User: What chemical problem does this site pose for a binder?

Advisor: The target, a winged helix-turn-helix domain-containing protein from Pseudonocardiaceae, offers a largely helical surface where arginines and lysine lie beside small alanines and threonines. A binder, here a 67-residue minibinder, has to accommodate the charges while covering the less polar patches. All structures and outcomes here are computed predictions, untested by experiment.

User: These are the sequences.

Target: MDERHGEVNVSQRGTYRVIAAELTRRIKDGTYAAGSLLPSEPTLAKEFGVARNTIRSALGTLEAAGAVEALPGQGRRIAGEPDQGVESTTAYERVAAALRAGIQEGKFDAELPLPSEVRLMDEHGVSRNTVRRAYRLLQEEGTIVIRHGAGAFVAPTADDAAQQQRGGR

Starting binder, our first template: SDMDYIMYNFYRFIRRKRRANQGQAPVDDEAELAAGAQALMQGQADIDDDELDRYLPEFIREYLRSN

The two are predicted to dock like this:
Amino acid sequence: MDERHGEVNVSQRGTYRVIAAELTRRIKDGTYAAGSLLPSEPTLAKEFGVARNTIRSALGTLEAAGAVEALPGQGRRIAGEPDQGVESTTAYERVAAALRAGIQEGKFDAELPLPSEVRLMDEHGVSRNTVRRAYRLLQEEGTIVIRHGAGAFVAPTADDAAQQQRGGR
Amino acid sequence: SDMDYIMYNFYRFIRRKRRANQGQAPVDDEAELAAGAQALMQGQADIDDDELDRYLPEFIREYLRSN
């Protein structure tokens, strides 16, 4: 025991495997959802306190395993369909599409709240998180609005809003 | 910890692969596996880097498919 061999090399080799295992755990437990993007290499390097080459080696291991997919110019996507047993992107998009279609068909009175999370969970056979994602999508696109203390409602269209202002006497 | 568990299973995976490659039945000794996993995490396991790099992607693939 007369010399320390390249301490950086030894640390780098052992460390990247531990990092690959930790990223795998995060994929397994849903911290990184299938179909989503991983944090950037600089972000991961800062989080783990390692050089970017070490992160790149860990990500290369995940790519070799088929766990992530490199997307040129965008980073890396978690492989597989969202929601391992059911496509979660498809599921919350289906719930959102069903609500959007019902709104367009006039199935929901604009003066009454939209169905509760529990009712939608039961009706569509989906988790509460899926319903919340569907409502968030509809709210962000302007299809529904939240009225404090009263719940979620169909959003007025530009035409509906103009008509309401003229008729609001 | 959850990290200790994944590394334990990686070490177990390597041992089972080595034994299968030698035509031997799988043999699990939990104390030996725990010690080997700890050594693996510390970079002190008696497994060369080429072998680790060969098996790690395969292990990850199987681990992610398991329930």

The binder's Gln42, in helix 2, has no steady target contact. Rate Gln42Asn as positive, negative, or null for affinity.

Advisor: Null, the prediction suggests. The shorter amide makes no steady contact either, and the template stays.

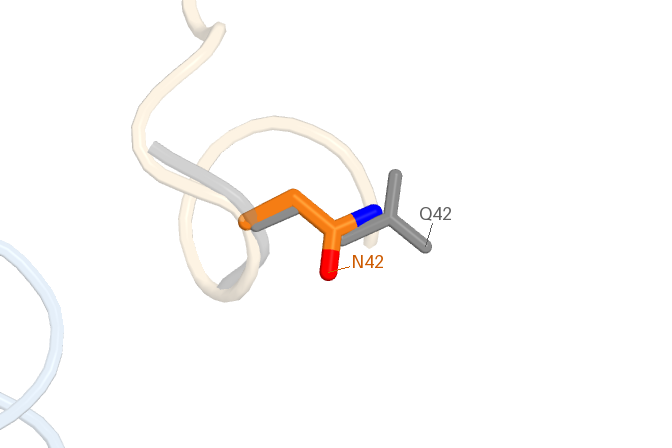
Gln42Asn, with no target residue near enough to draw; close-ups show the old side chain in gray, the new in orange and target residues in blue. Throughout, dashed lines are the polar contacts of just the one model drawn; the text goes by what most predictions agree on, which may be fewer bonds.

User: The binder's Ala45, in a loop, also lacks a steady contact. Should Ala45Val be considered a downgrade?

Advisor: No, a predicted upgrade, and it becomes the template. The pose shifts, and the backbones of binder Val45 and Ile47 now hydrogen-bond to the target's Arg13. Since these are backbone bonds, branched valine may help indirectly by favoring an extended loop.

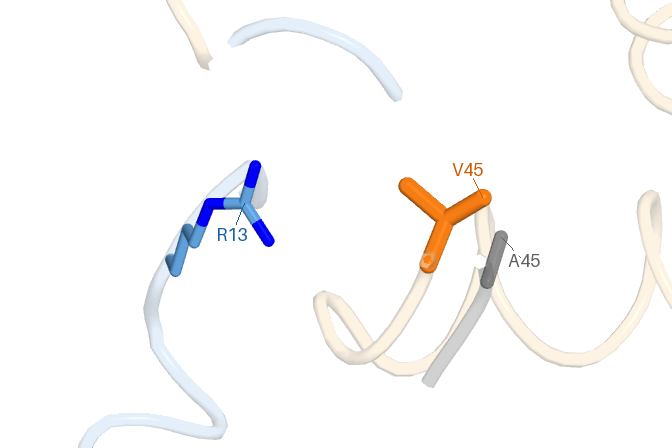
Ala45Val with the target's Arg13.

User: Binder Asp2, in helix 1, rests against target Arg25. What does Asp2Pro do to the strength of the complex?

Advisor: It is predicted to weaken it greatly, and no reliable pose emerges. Proline removes a negative charge beside the arginine and constrains the backbone; either could be responsible.

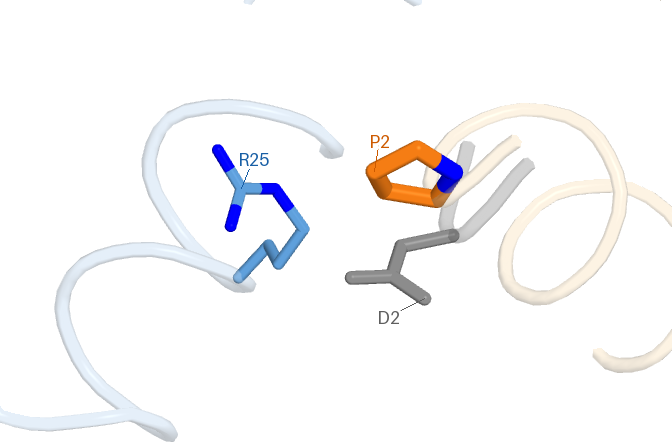
Asp2Pro laid onto the template's pose, with target Arg25.

User: Binder Ile60, in helix 3, packs against target Thr24, Leu62 and Ala65. How would you rate Ile60Thr for affinity?

Advisor: Negative, by the prediction. Threonine keeps Thr24 and Ala65 but loses Leu62, and binder Ile6 comes away from target Arg25. A smaller, more polar side chain probably fills this patch less well.

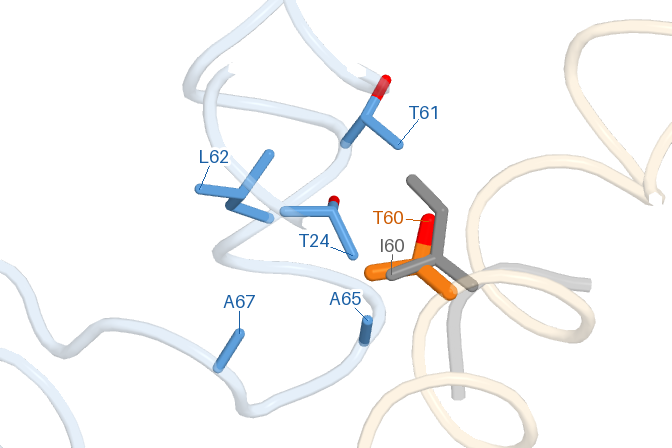
Ile60Thr among target Thr24, Thr61, Leu62, Ala65 and Ala67.

User: Is Val27Ile a downgrade? That binder loop residue has no steady partner on the target.

Advisor: No, essentially a lateral move in predicted binding. The extra carbon finds no partner either, so valine stays.

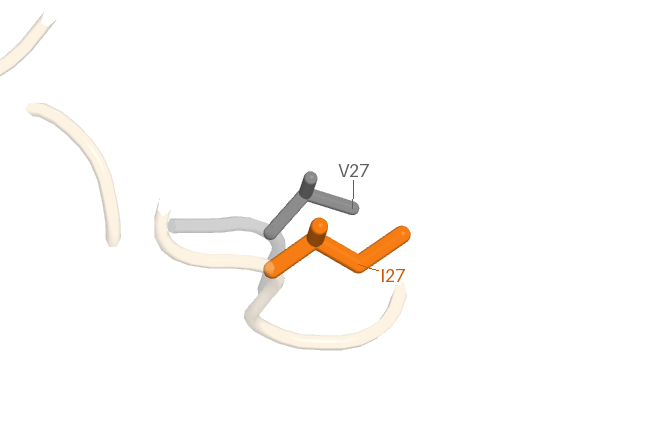
Val27Ile, with no target residue close enough to draw.

User: Binder Tyr63, in helix 3, lies against target Thr24 and Lys28, and its backbone hydrogen-bonds to that lysine. What does Tyr63Trp do to the complex?

Advisor: It sharply weakens predicted binding, leaving no trustworthy pose. The larger indole may not fit where the tyrosine ring lies, though without a pose that is conjecture.

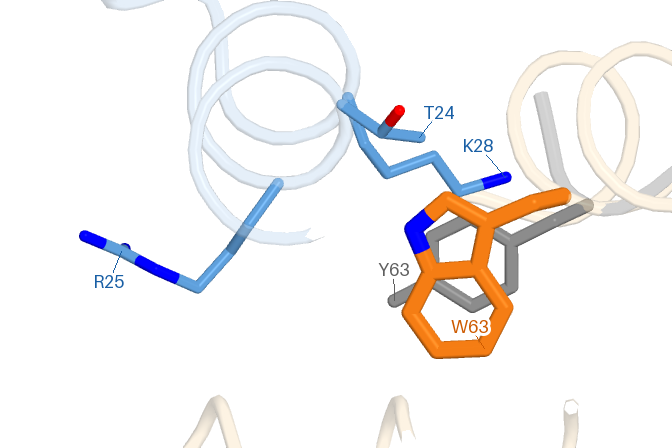
Tyr63Trp laid onto the template's pose, with target Thr24, Arg25 and Lys28.

User: Return to binder Ile60, against target Thr24, Leu62 and Ala65. Is Ile60Val positive, negative, or null?

Advisor: Strongly negative for predicted affinity. The pose shifts, and valine retains only Ala65. Both shorter replacements lose Leu62, suggesting that reach matters, but size alone cannot explain why valine fares worse than threonine.

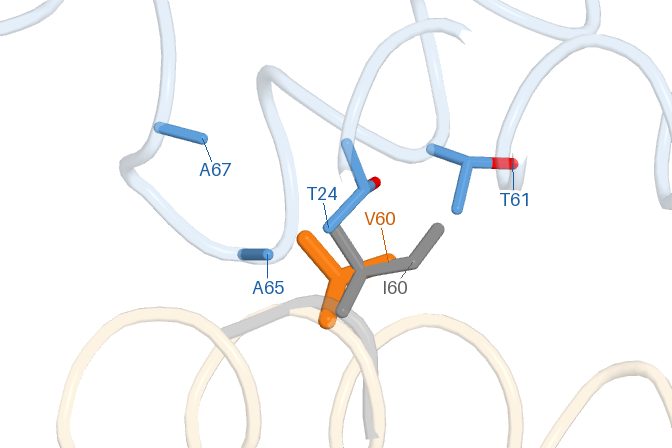
Ile60Val with target Thr24, Thr61, Ala65 and Ala67.

User: Binder Leu64, in helix 3, touches target Thr24, Ile27, Lys28 and Ala67. Would Leu64Met be a downgrade?

Advisor: Yes, a predicted downgrade. Methionine keeps the first three contacts but misses Ala67. Leucine's branched tip probably covers this hollow better than a flexible, unbranched chain.

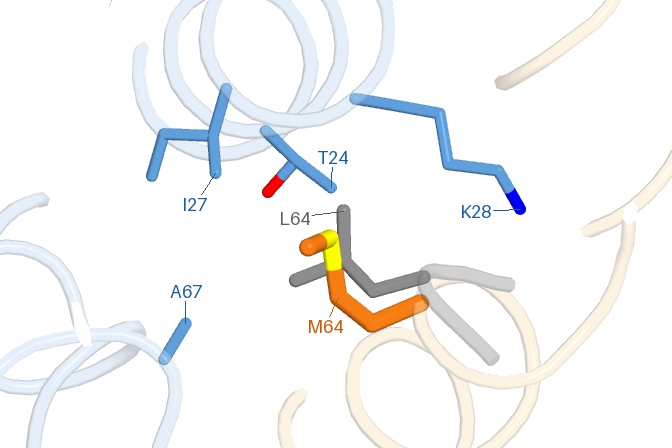
Leu64Met among target Thr24, Ile27, Lys28 and Ala67.

User: Binder Asp53, in helix 3, hydrogen-bonds to target Tyr16 and forms a salt bridge with Arg17. How does Asp53Val affect the complex's strength?

Advisor: It weakens it severely in the prediction. Valine makes no steady contact, and the pose shifts. Binder Val45 and Ile47 lose target Arg13, and binder Asp49 loses its bridge to Arg17. New contacts, from binder Leu40's backbone to Arg17 and from Leu52 to Tyr16, do not compensate. The carboxylate seems to anchor a wider polar network.

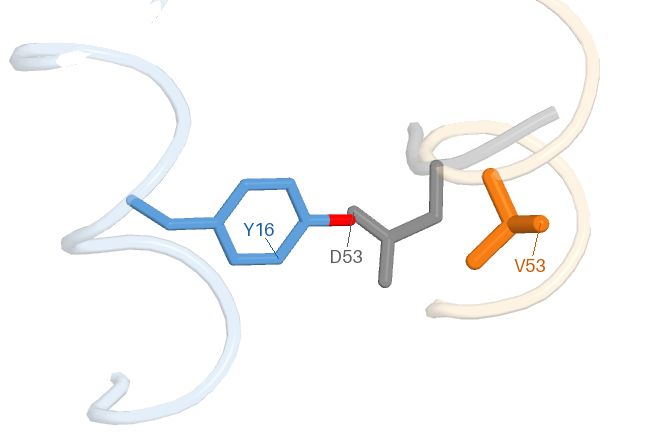
Asp53Val with target Tyr16.

User: Binder Ile47, in a loop, bonds to target Arg13 through its backbone. Rate Ile47Ala for affinity.

Advisor: Negative, as modelled. The pose shifts, and both Ala47 and binder Val45 lose their bonds to Arg13. Alanine has the same backbone atoms, so isoleucine presumably helps hold them in position.

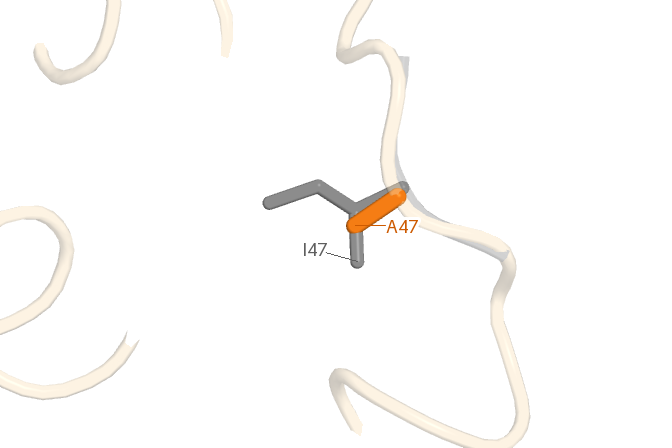
Ile47Ala, with no target residue within drawing distance.

User: Binder Pro57, in helix 3, sits on target Thr61, Ala64 and Ala65. Should we consider Pro57Ile a downgrade?

Advisor: No, a large predicted upgrade, and it joins Ala45Val in the template. Isoleucine keeps both alanines and gives up Thr61. The pose shifts: binder Met7 gains target Val18, and binder Asp49 hydrogen-bonds to the side chain and backbone of target Ser127. Replacing proline restores a backbone NH, which may let the helix settle differently while keeping the alanines covered.

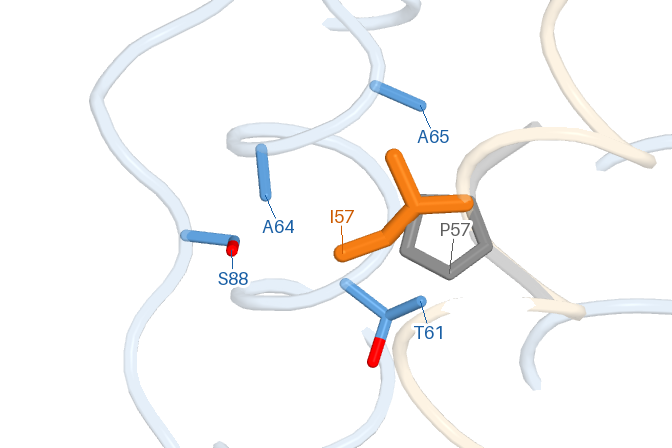
Pro57Ile with target Thr61, Ala64, Ala65 and Ser88.

User: The binder's terminal Asn67 only grazes target Lys28. What does Asn67Trp do to binding strength?

Advisor: Nothing notable is predicted, so asparagine stays. Tryptophan does pack against target Ile27, but a contact from a mobile chain end may be worth little.

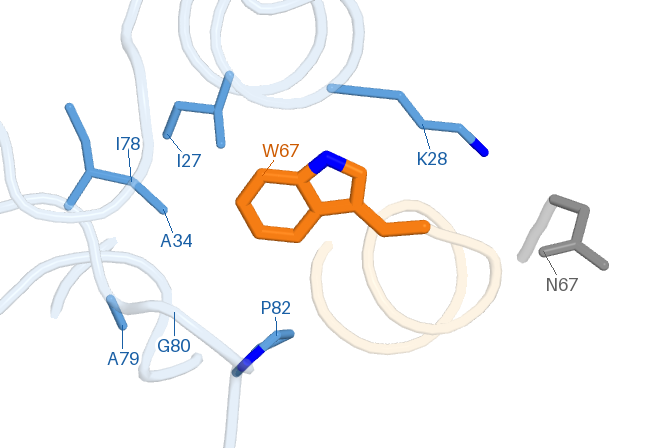
Asn67Trp near target Ile27, Lys28, Ile78 and Pro82.

User: Binder Met3, in helix 1, leans on target Glu22. Is Met3Ile positive, negative, or null?

Advisor: Most likely null for predicted affinity, and it is not kept. Isoleucine leans on the same glutamate, so this spot apparently accepts either nonpolar shape.

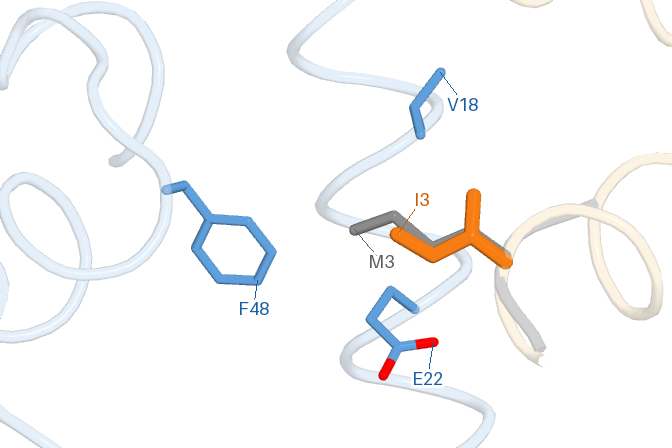
Met3Ile with target Val18, Glu22 and Phe48.

User: Binder Arg54, in helix 3, makes no lasting target contact. Is Arg54Lys a step down?

Advisor: No, the prediction has it roughly level, and arginine stays. Lysine preserves the charge and likewise finds no partner. Binder Asp50 loses its packing on target Thr90 at no evident cost.

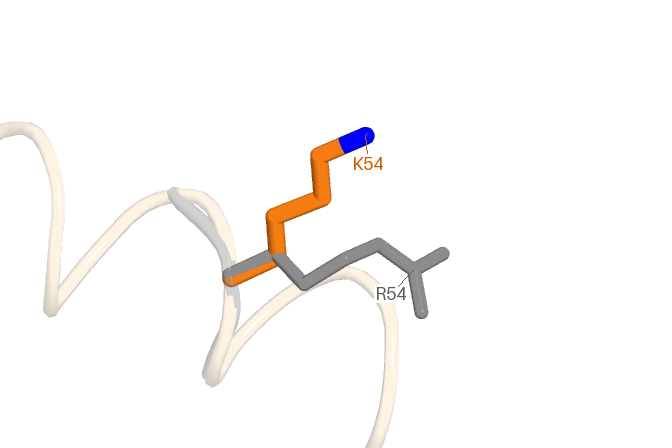
Arg54Lys, with no target residue near enough to show.

User: In the present template, binder Ile60 still touches target Thr24, Leu62 and Ala65. What does Ile60Thr do to this complex?

Advisor: Nothing notable to its predicted strength, and the template is unchanged. Threonine again loses Leu62, yet without the earlier penalty. Perhaps the interface that came with Ile57 depends less on that contact.

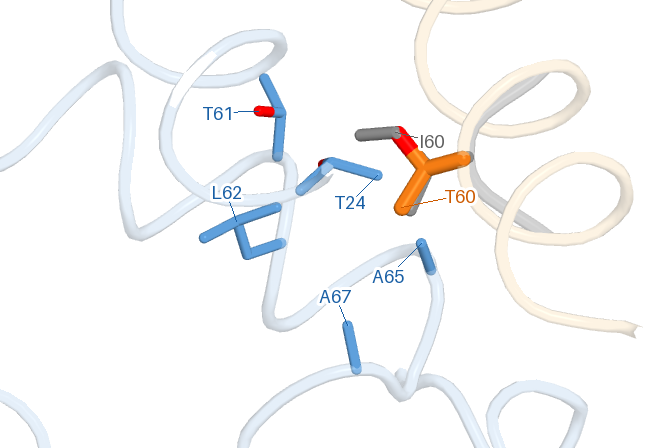
Ile60Thr in the Ile57 template, with target Thr24, Thr61, Leu62, Ala65 and Ala67.

User: Binder Met7, in helix 1, packs against target Val18. Rate Met7Trp for affinity.

Advisor: Strongly negative, according to the prediction. Tryptophan touches target Arg17, Val18 and Ala21, but binder Met41 loses Val18, Gly43 loses its backbone bond to Arg13, and Asp49 loses its bond to the Ser127 backbone. The bulky ring probably gains its contacts by crowding out others.

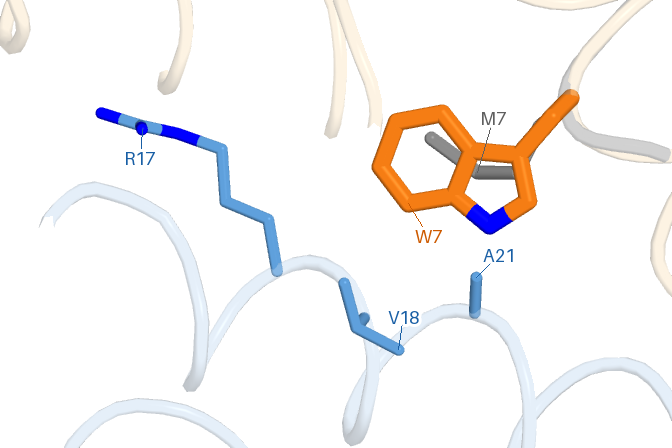
Met7Trp with target Arg17, Val18 and Ala21.

User: Which design is best overall?

Advisor: The one carrying Ala45Val+Pro57Ile, predicted to bind far better than the start, with a confidently modelled interface.

Its sequence is: SDMDYIMYNFYRFIRRKRRANQGQAPVDDEAELAAGAQALMQGQVDIDDDELDRYLIEFIREYLRSN

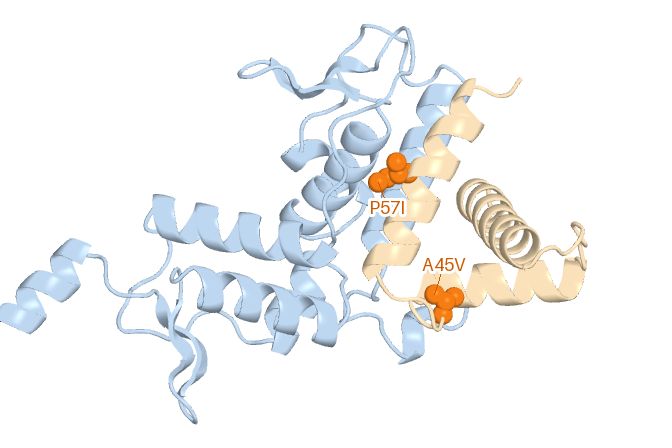
The final complex, with the target pale blue, the binder pale orange and the side chains that differ from the start as orange spheres.

User: What does this target want from a binder?

Advisor: The predictions favor a helix with a nonpolar face and an acidic end. On that face, binder Ile57 covers target Ala64 and Ala65, Ile60 reaches Leu62, and Tyr63 and Leu64 lie against Thr24 and Lys28. At the acidic end, binder Asp53 engages target Tyr16, Arg17 and Arg94, while Asp49 pairs with Arg13 and Arg17, although only Asp53 is probed by mutation.

They also favor branched side chains at binder positions 45 and 47, where the loop offers its backbone to target Arg13, along with Asp2 beside target Arg25 and a slender methionine at 7 against Val18.

They disfavor proline at binder positions 2 and 57, tryptophan at 7 and 63, alanine at 47, valine at 53 and 60, and methionine at 64. Threonine at 60 is tolerated only in the Ile57 template, and the swaps tried at 3, 27, 42, 54 and 67 matter little. Overall, they favor side chains that fit without disturbing their neighbors over ones that merely touch more of the target.